Client: My target is NapD, a chaperone from Escherichia coli, and my binder is an antibody Fv.

Target: MHTNWQVCSLVVQAKSERISDISTQLNAFPGCEVAVSDAPSGQLIVVVEAEDSETLIQTIESVRNVEGVLAVSLVYHQQEEQGEETP

Starting design: VH: EVQLVESGGGLVKPGGSLRLSCAASGFTYYILEEHWVRQTPEKRLEWVATIGIRRNATYFPDSVKGRFTISRDNAKNSLYLQMNSLRAEDTAVYYCARPELKPSDGPNPLSMVWGQGTTVTVSS VL: DIVMTQTPLSLSVTPGQPASISCKSSQRLLDSLGFEHLNWYLQKPGQSPQLLIYYASNRASGVPDRFSGSGSGTDFTLKISRVEAEDVGVYYCMQDYSNKPTFGGGTKVEIK

Where does the antibody sit?

Consultant: Across NapD's strands, reaching a neighboring helix and the acidic C-terminal tail. Every structure and outcome here is computed rather than measured. HC and LC mark the antibody's heavy and light chains, each numbered sequentially; residues without a prefix are NapD's.

Client: What does HC P109F do? The proline rests on Val75.

Consultant: The variant is expected to bind about as well, so the starting design remains the current lead. Phenylalanine reaches Val11 too, but HC Thr58 loses its hydrogen bonds to Glu84, perhaps offsetting that gain.

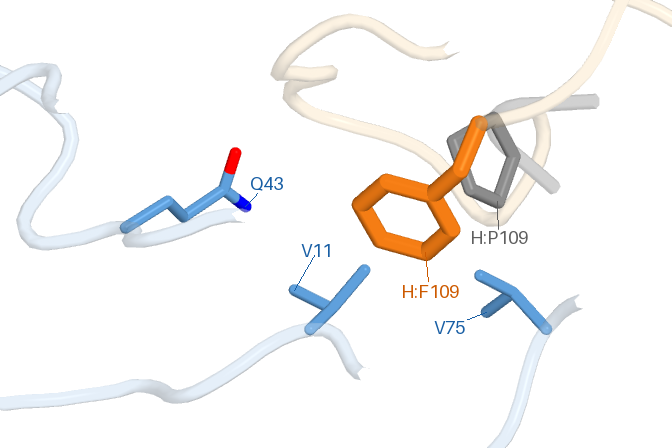
HC P109F near Val11 and Val75, with the old side chain gray, the new one orange and target residues blue. Dashes in these pictures mark polar contacts in a single prediction; a bond that most other predictions lack is treated as absent in the text.

Client: And HC R54I with LC D96E? The arginine lies against Trp5 and forms a salt bridge with Glu80; the aspartate's backbone hydrogen-bonds to Gln78.

Consultant: This is expected to be a weaker binder, with some doubt, and is dropped. Isoleucine meets Val7 and Glu49, and glutamate adds a bond to Gln78. Losing a positive charge beside the acidic tail may outweigh both.

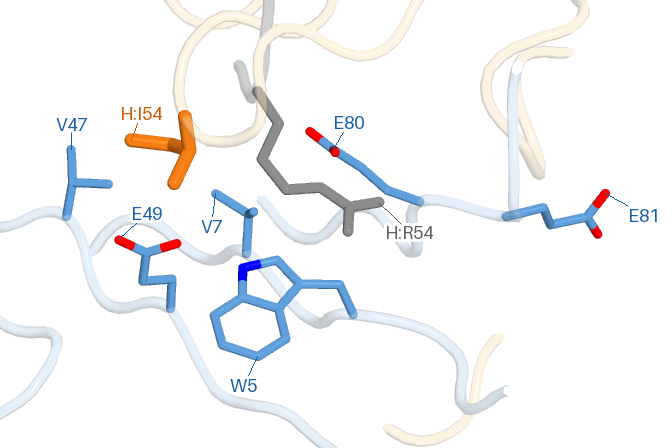
HC R54I with Trp5, Val7, Glu49 and Glu80.

Client: What about LC S32H with LC H37S? The serine grazes Gln6, Ser53 and His77, and the histidine grazes His77 and Gln78.

Consultant: Predicted binding hardly changes, so neither is kept. LC His32 hydrogen-bonds to Gln6 and contacts Ser53 and Ile57, while LC Ser37 has no lasting contact. The antibody shifts, apparently trading some contacts for others.

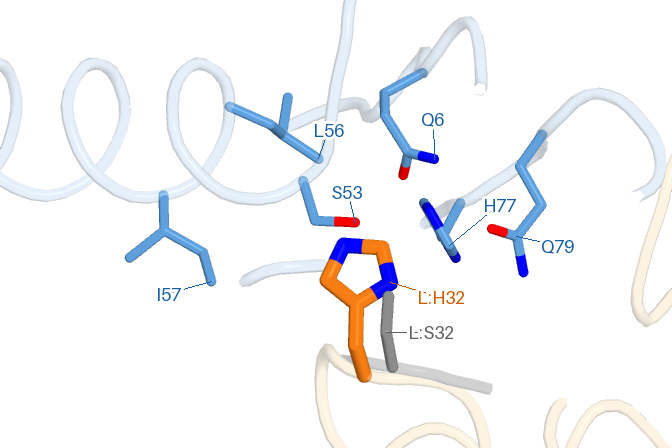
LC S32H with Gln6, Ser53 and Ile57.

Client: Suppose that same serine takes LC S32D alone?

Consultant: A weaker binder is expected, though not with certainty, and the current lead stays. Aspartate hydrogen-bonds to Ser53, but the antibody moves, losing HC contacts with Trp5 and Val7, which may cost more.

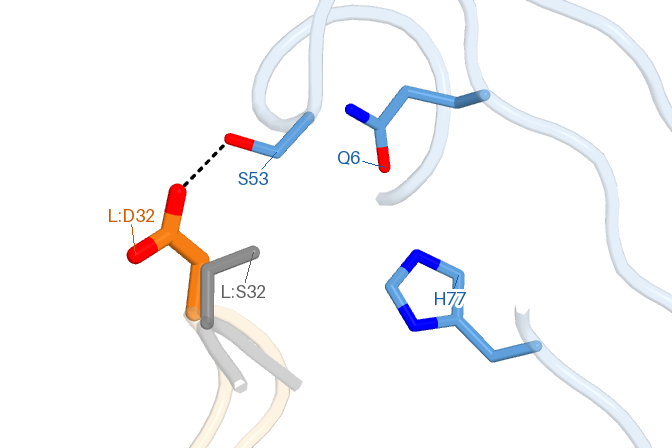
LC S32D with Gln6, Ser53 and His77.

Client: And LC S32D together with HC I53R? The isoleucine touches Val7 and Glu49, and its backbone bonds to Glu80.

Consultant: That pair is expected to be a stronger binder and becomes the current lead. Arginine keeps those contacts, reaches Val47 and forms salt bridges with Glu33 and Glu49; LC Asp32 bonds to Ser53. Only the arginine separates this from the previous variant, so it earns the credit. Its long stem and charged tip likely suit valines bordered by glutamates.

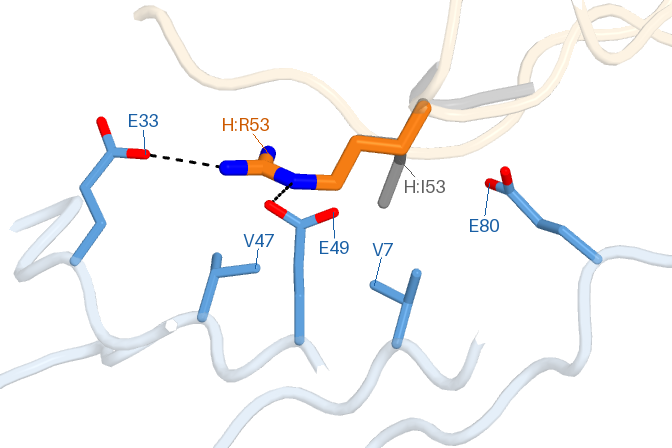
HC I53R with Val7, Glu33, Val47 and Glu49.

Client: How about HC R54S with LC N99T? The arginine still engages Trp5 and Glu80, and the asparagine bonds to the backbone of Gln79 and Glu81.

Consultant: The variant is expected to be a weaker binder and is set aside. Serine bonds to Glu49, and threonine leans on Gln78 and Glu80. HC Arg55 takes over Trp5 and Glu80, so the lost bonds to NapD's backbone may matter more, though neither mutation is isolated.

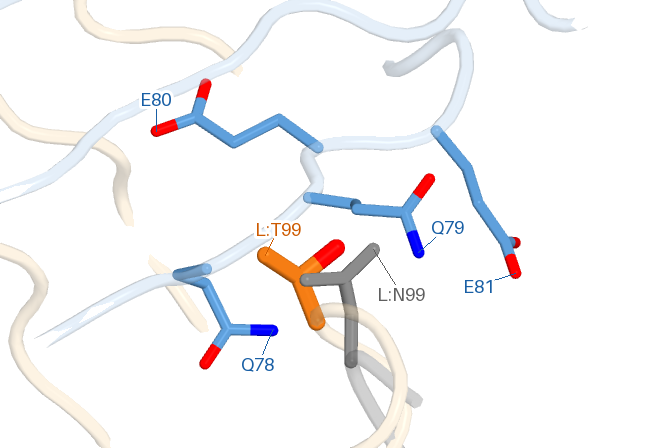
LC N99T with Gln78, Gln79, Glu80 and Glu81.

Client: HC Leu32 sits against Tyr76. What happens with HC L32P?

Consultant: Expect a weaker binder; leucine stays. Proline keeps Tyr76 and adds Val7, but HC Tyr30 leaves Ala35 and Val36. Proline's restricted backbone may reshape CDR-H1.

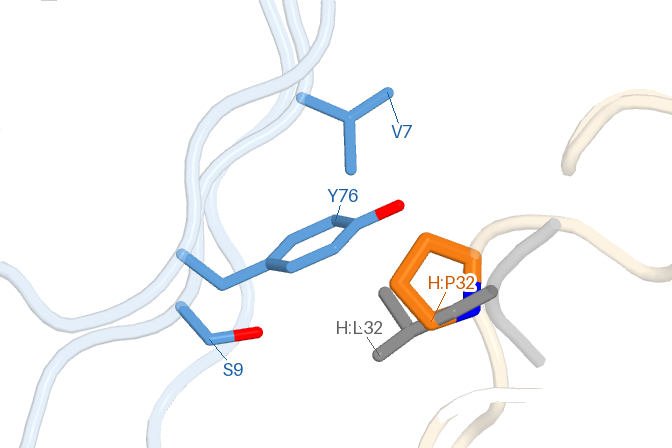
HC L32P with Val7, Ser9 and Tyr76.

Client: What if that leucine takes HC L32F, while HC R54I replaces the arginine on Trp5 and Glu80?

Consultant: This too is expected to be a weaker binder, and is discarded. Phenylalanine touches Ser9 and Tyr76; isoleucine touches Trp5, Val7, Glu49 and Glu80. HC Tyr30 again leaves Ala35 and Val36, a possible cost, but either mutation could be responsible.

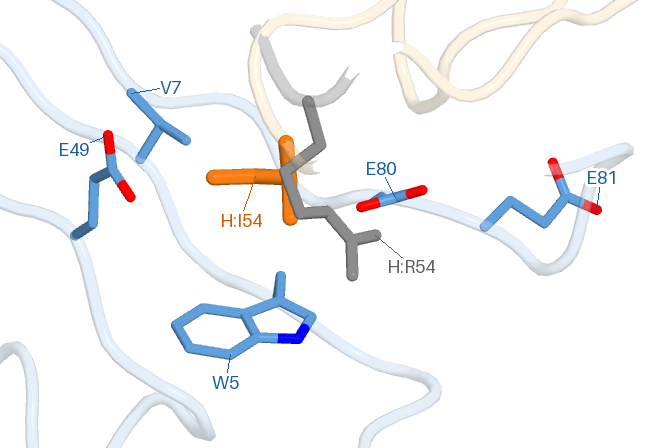
HC R54I with Trp5, Val7, Glu49 and Glu80.

Client: And HC R53G, at the arginine bridging Glu33 and Glu49?

Consultant: The prediction is a weaker binder, so arginine remains. Glycine only brushes Glu49. Losing both the salt bridges and the packing against Val7 and Val47 is the likely cause.

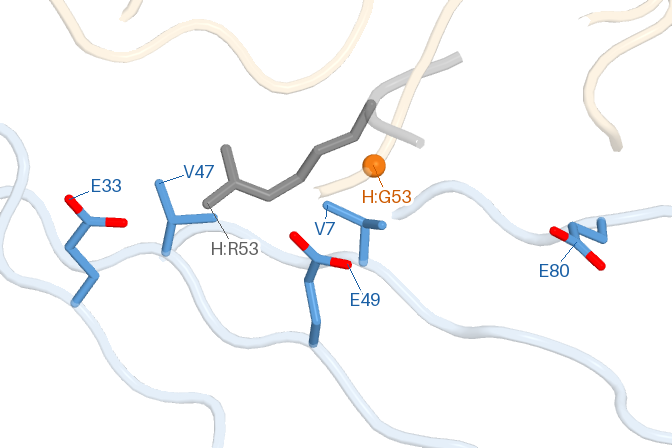
HC R53G with Val7, Glu33, Val47 and Glu49.

Client: HC Pro99 contacts Tyr76. How does HC P99Y fare?

Consultant: Binding is expected to be similar, and proline stays. Despite its size, tyrosine scarcely reaches Tyr76, and the antibody shifts. The ring may not fit snugly there.

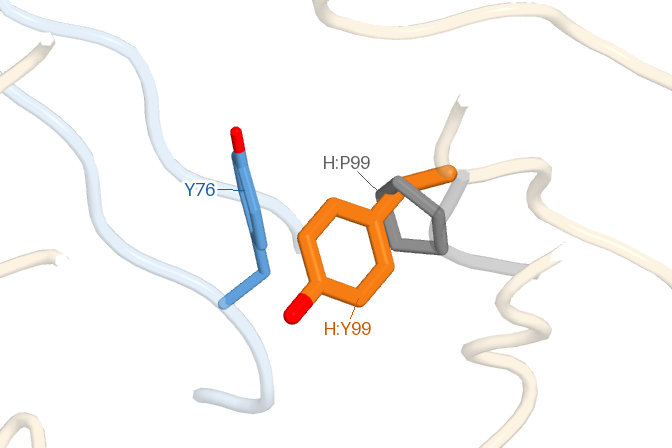
HC P99Y with Tyr76.

Client: What of HC T58S, where the threonine's backbone pairs with that of Glu84?

Consultant: No real change is predicted, so it is not kept. Serine preserves the pairing and adds a bond to the same backbone. A main-chain interaction plausibly tolerates either side chain.

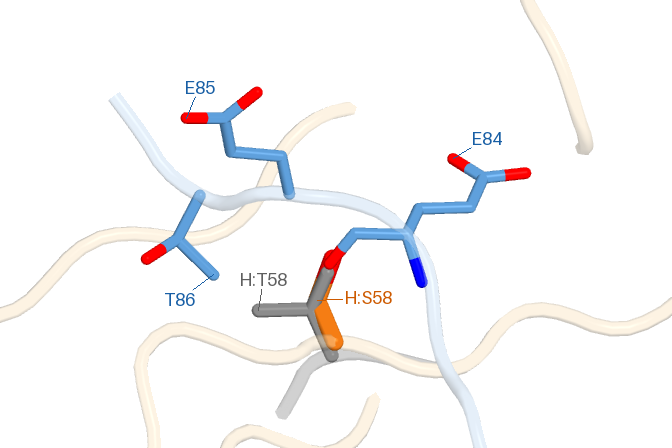
HC T58S with Glu84, Glu85 and Thr86.

Client: Consider HC R53I, HC A57P and LC D32S together. The arginine bridges Glu33 and Glu49, the alanine skims Glu80, and the aspartate bonds to Ser53.

Consultant: That is expected to be a weaker binder, leaving the current lead in place. Proline settles against Glu80, but isoleucine cannot make the salt bridges, and serine loses the Ser53 bond. Given the earlier variants, the missing arginine is the likeliest cause.

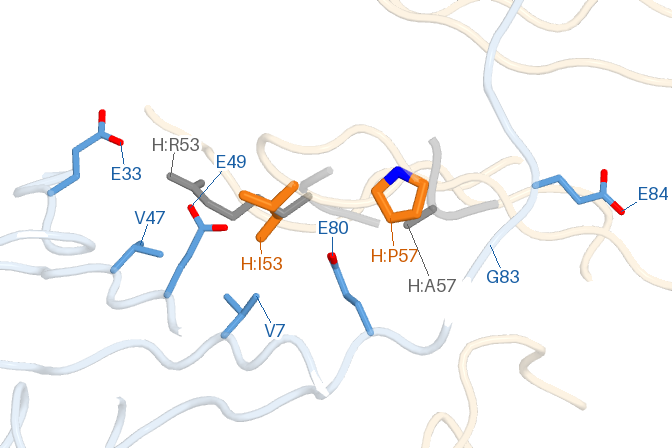
HC R53I and HC A57P with Val7, Glu33, Glu49 and Glu80.

Client: HC Pro109 now touches Val11 and Val75. What does HC P109V give?

Consultant: It is expected to be a stronger binder and becomes the current lead. Valine touches the same two residues, so the contacts alone do not explain it. Its compact branched shape may fit this nonpolar patch better than proline or bulky phenylalanine.

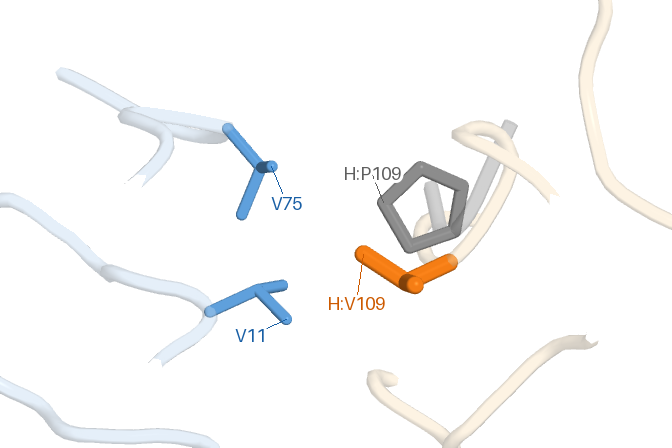
HC P109V with Val11 and Val75.

Client: And HC I31V, HC A57P and HC P99L? The alanine now rests on Glu80, while the other two have no persistent contact.

Consultant: A slightly stronger binder is expected, and all three carry forward. Leucine reaches Tyr76, proline skims Glu80 and Glu84, and valine stays off the target. HC Tyr30 also gains Glu33 and Val47. Leucine's packing may help, but no single mutation can be credited.

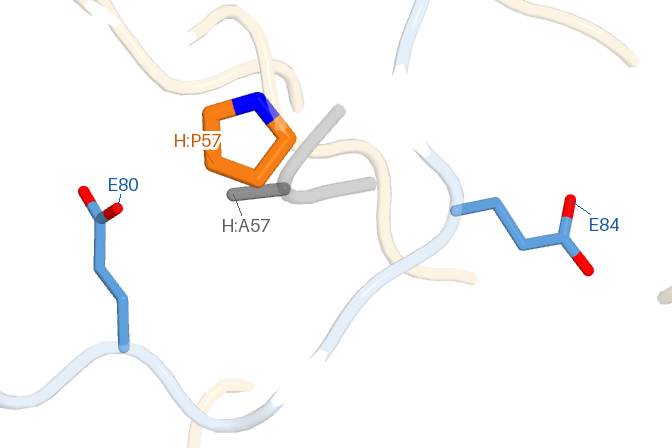
HC A57P with Glu80 and Glu84.

Client: What about HC R55I, HC N56Q and LC Y55L? The arginine grazes Trp5, the asparagine's backbone bonds to Thr86, and the tyrosine contacts Tyr76 and bonds to His77's backbone.

Consultant: Predicted binding is about level, so none is adopted. Glutamine lies against Thr86 and Pro87, while isoleucine and leucine hardly reach NapD. Renewed contacts from HC Arg53 may compensate for the losses.

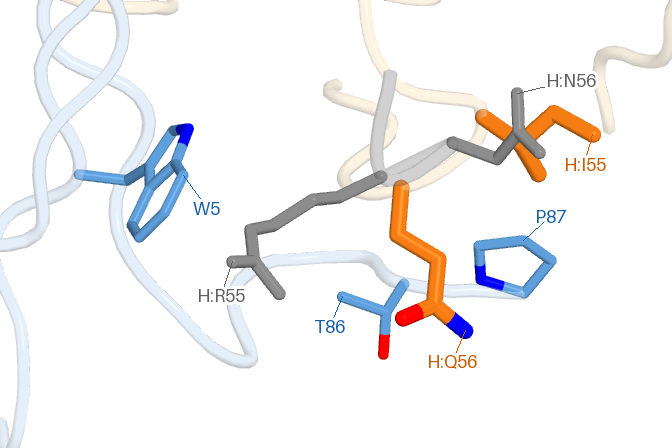
HC N56Q and HC R55I with Trp5, Thr86 and Pro87.

Client: And HC E33V with HC P57H? The glutamate hydrogen-bonds to Tyr76, and the proline skims the tail.

Consultant: This is expected to be a comparable binder, and the current lead stands. Valine largely lets go of Tyr76, histidine finds Trp5, and some bonds to the tail's backbone disappear. Gains and losses may cancel.

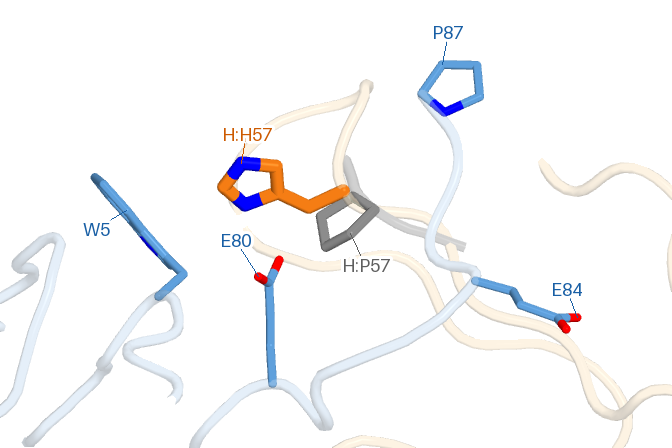
HC P57H with Trp5, Glu80 and Glu84.

Client: LC Asp32 now only brushes Ser53 and Gln79. What does LC D32S do alone?

Consultant: Essentially the same binding is expected, so aspartate stays. Serine lightly touches Ser53 and His77. This suggests that the aspartate contributes little.

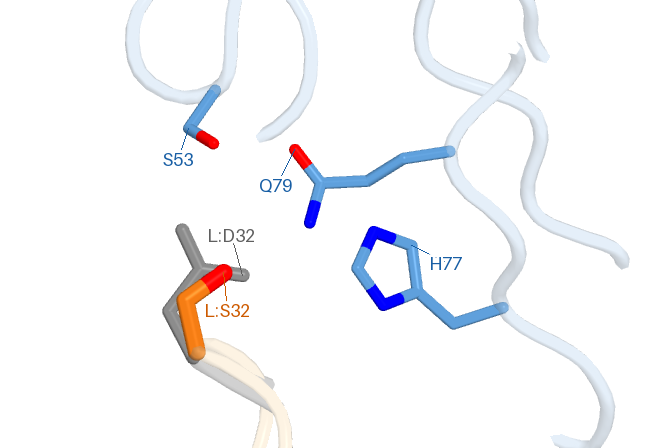
LC D32S with Ser53, His77 and Gln79.

Client: And HC P57Y, at the proline grazing Glu80 and Glu84?

Consultant: It is expected to be a slightly stronger binder and is kept. Tyrosine lies against Glu85, while HC Arg53 regains packing with Val7 and Glu49 but loses its bridge to Glu33. The ring may give the tail a surface to rest on, whereas histidine went to Trp5.

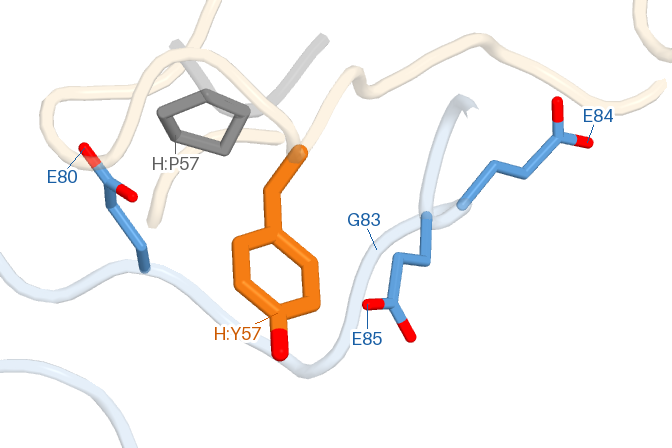
HC P57Y with Glu80, Glu84 and Glu85.

Client: Which design is best overall?

Consultant: That one, with HC I31V, I53R, A57Y, P99L and P109V, plus LC S32D. It is expected to be a far stronger binder than the start, and its interface is predicted with confidence.

Final design: VH: EVQLVESGGGLVKPGGSLRLSCAASGFTYYVLEEHWVRQTPEKRLEWVATIGRRRNYTYFPDSVKGRFTISRDNAKNSLYLQMNSLRAEDTAVYYCARLELKPSDGPNVLSMVWGQGTTVTVSS VL: DIVMTQTPLSLSVTPGQPASISCKSSQRLLDDLGFEHLNWYLQKPGQSPQLLIYYASNRASGVPDRFSGSGSGTDFTLKISRVEAEDVGVYYCMQDYSNKPTFGGGTKVEIK

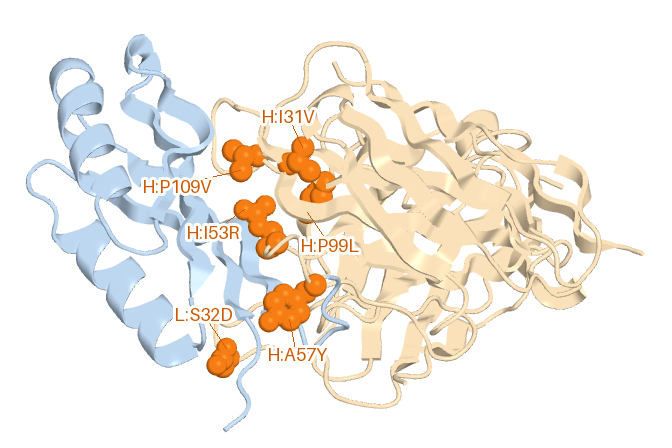
The final complex, with NapD pale blue, the antibody pale orange and side chains that differ from the start as orange spheres.

Client: So what does NapD want from a binder?

Consultant: The predictions most clearly favor arginine at HC 53, lying over Val7 and pairing with Glu49, and a compact nonpolar valine at HC 109, against Val11 and Val75. Tyrosine at HC 57, beside Glu85, adds a little.

In the modelled interface, leucines at HC 32 and 99 and aromatic rings at LC 35 and 55 surround Tyr76, although the LC 55 ring appears replaceable. HC Asn56, HC Thr58, HC Tyr59 and LC Asn99 hold the tail through hydrogen bonds to its backbone.

The predictions argue against removing HC Arg53 or putting proline at HC 32. They also suggest caution over phenylalanine at HC 32 and over replacing HC Arg54 or LC Asn99, though those mutations appear only in combinations. Large rings at HC 99 or 109 bring no predicted benefit, so match charge and shape before adding bulk.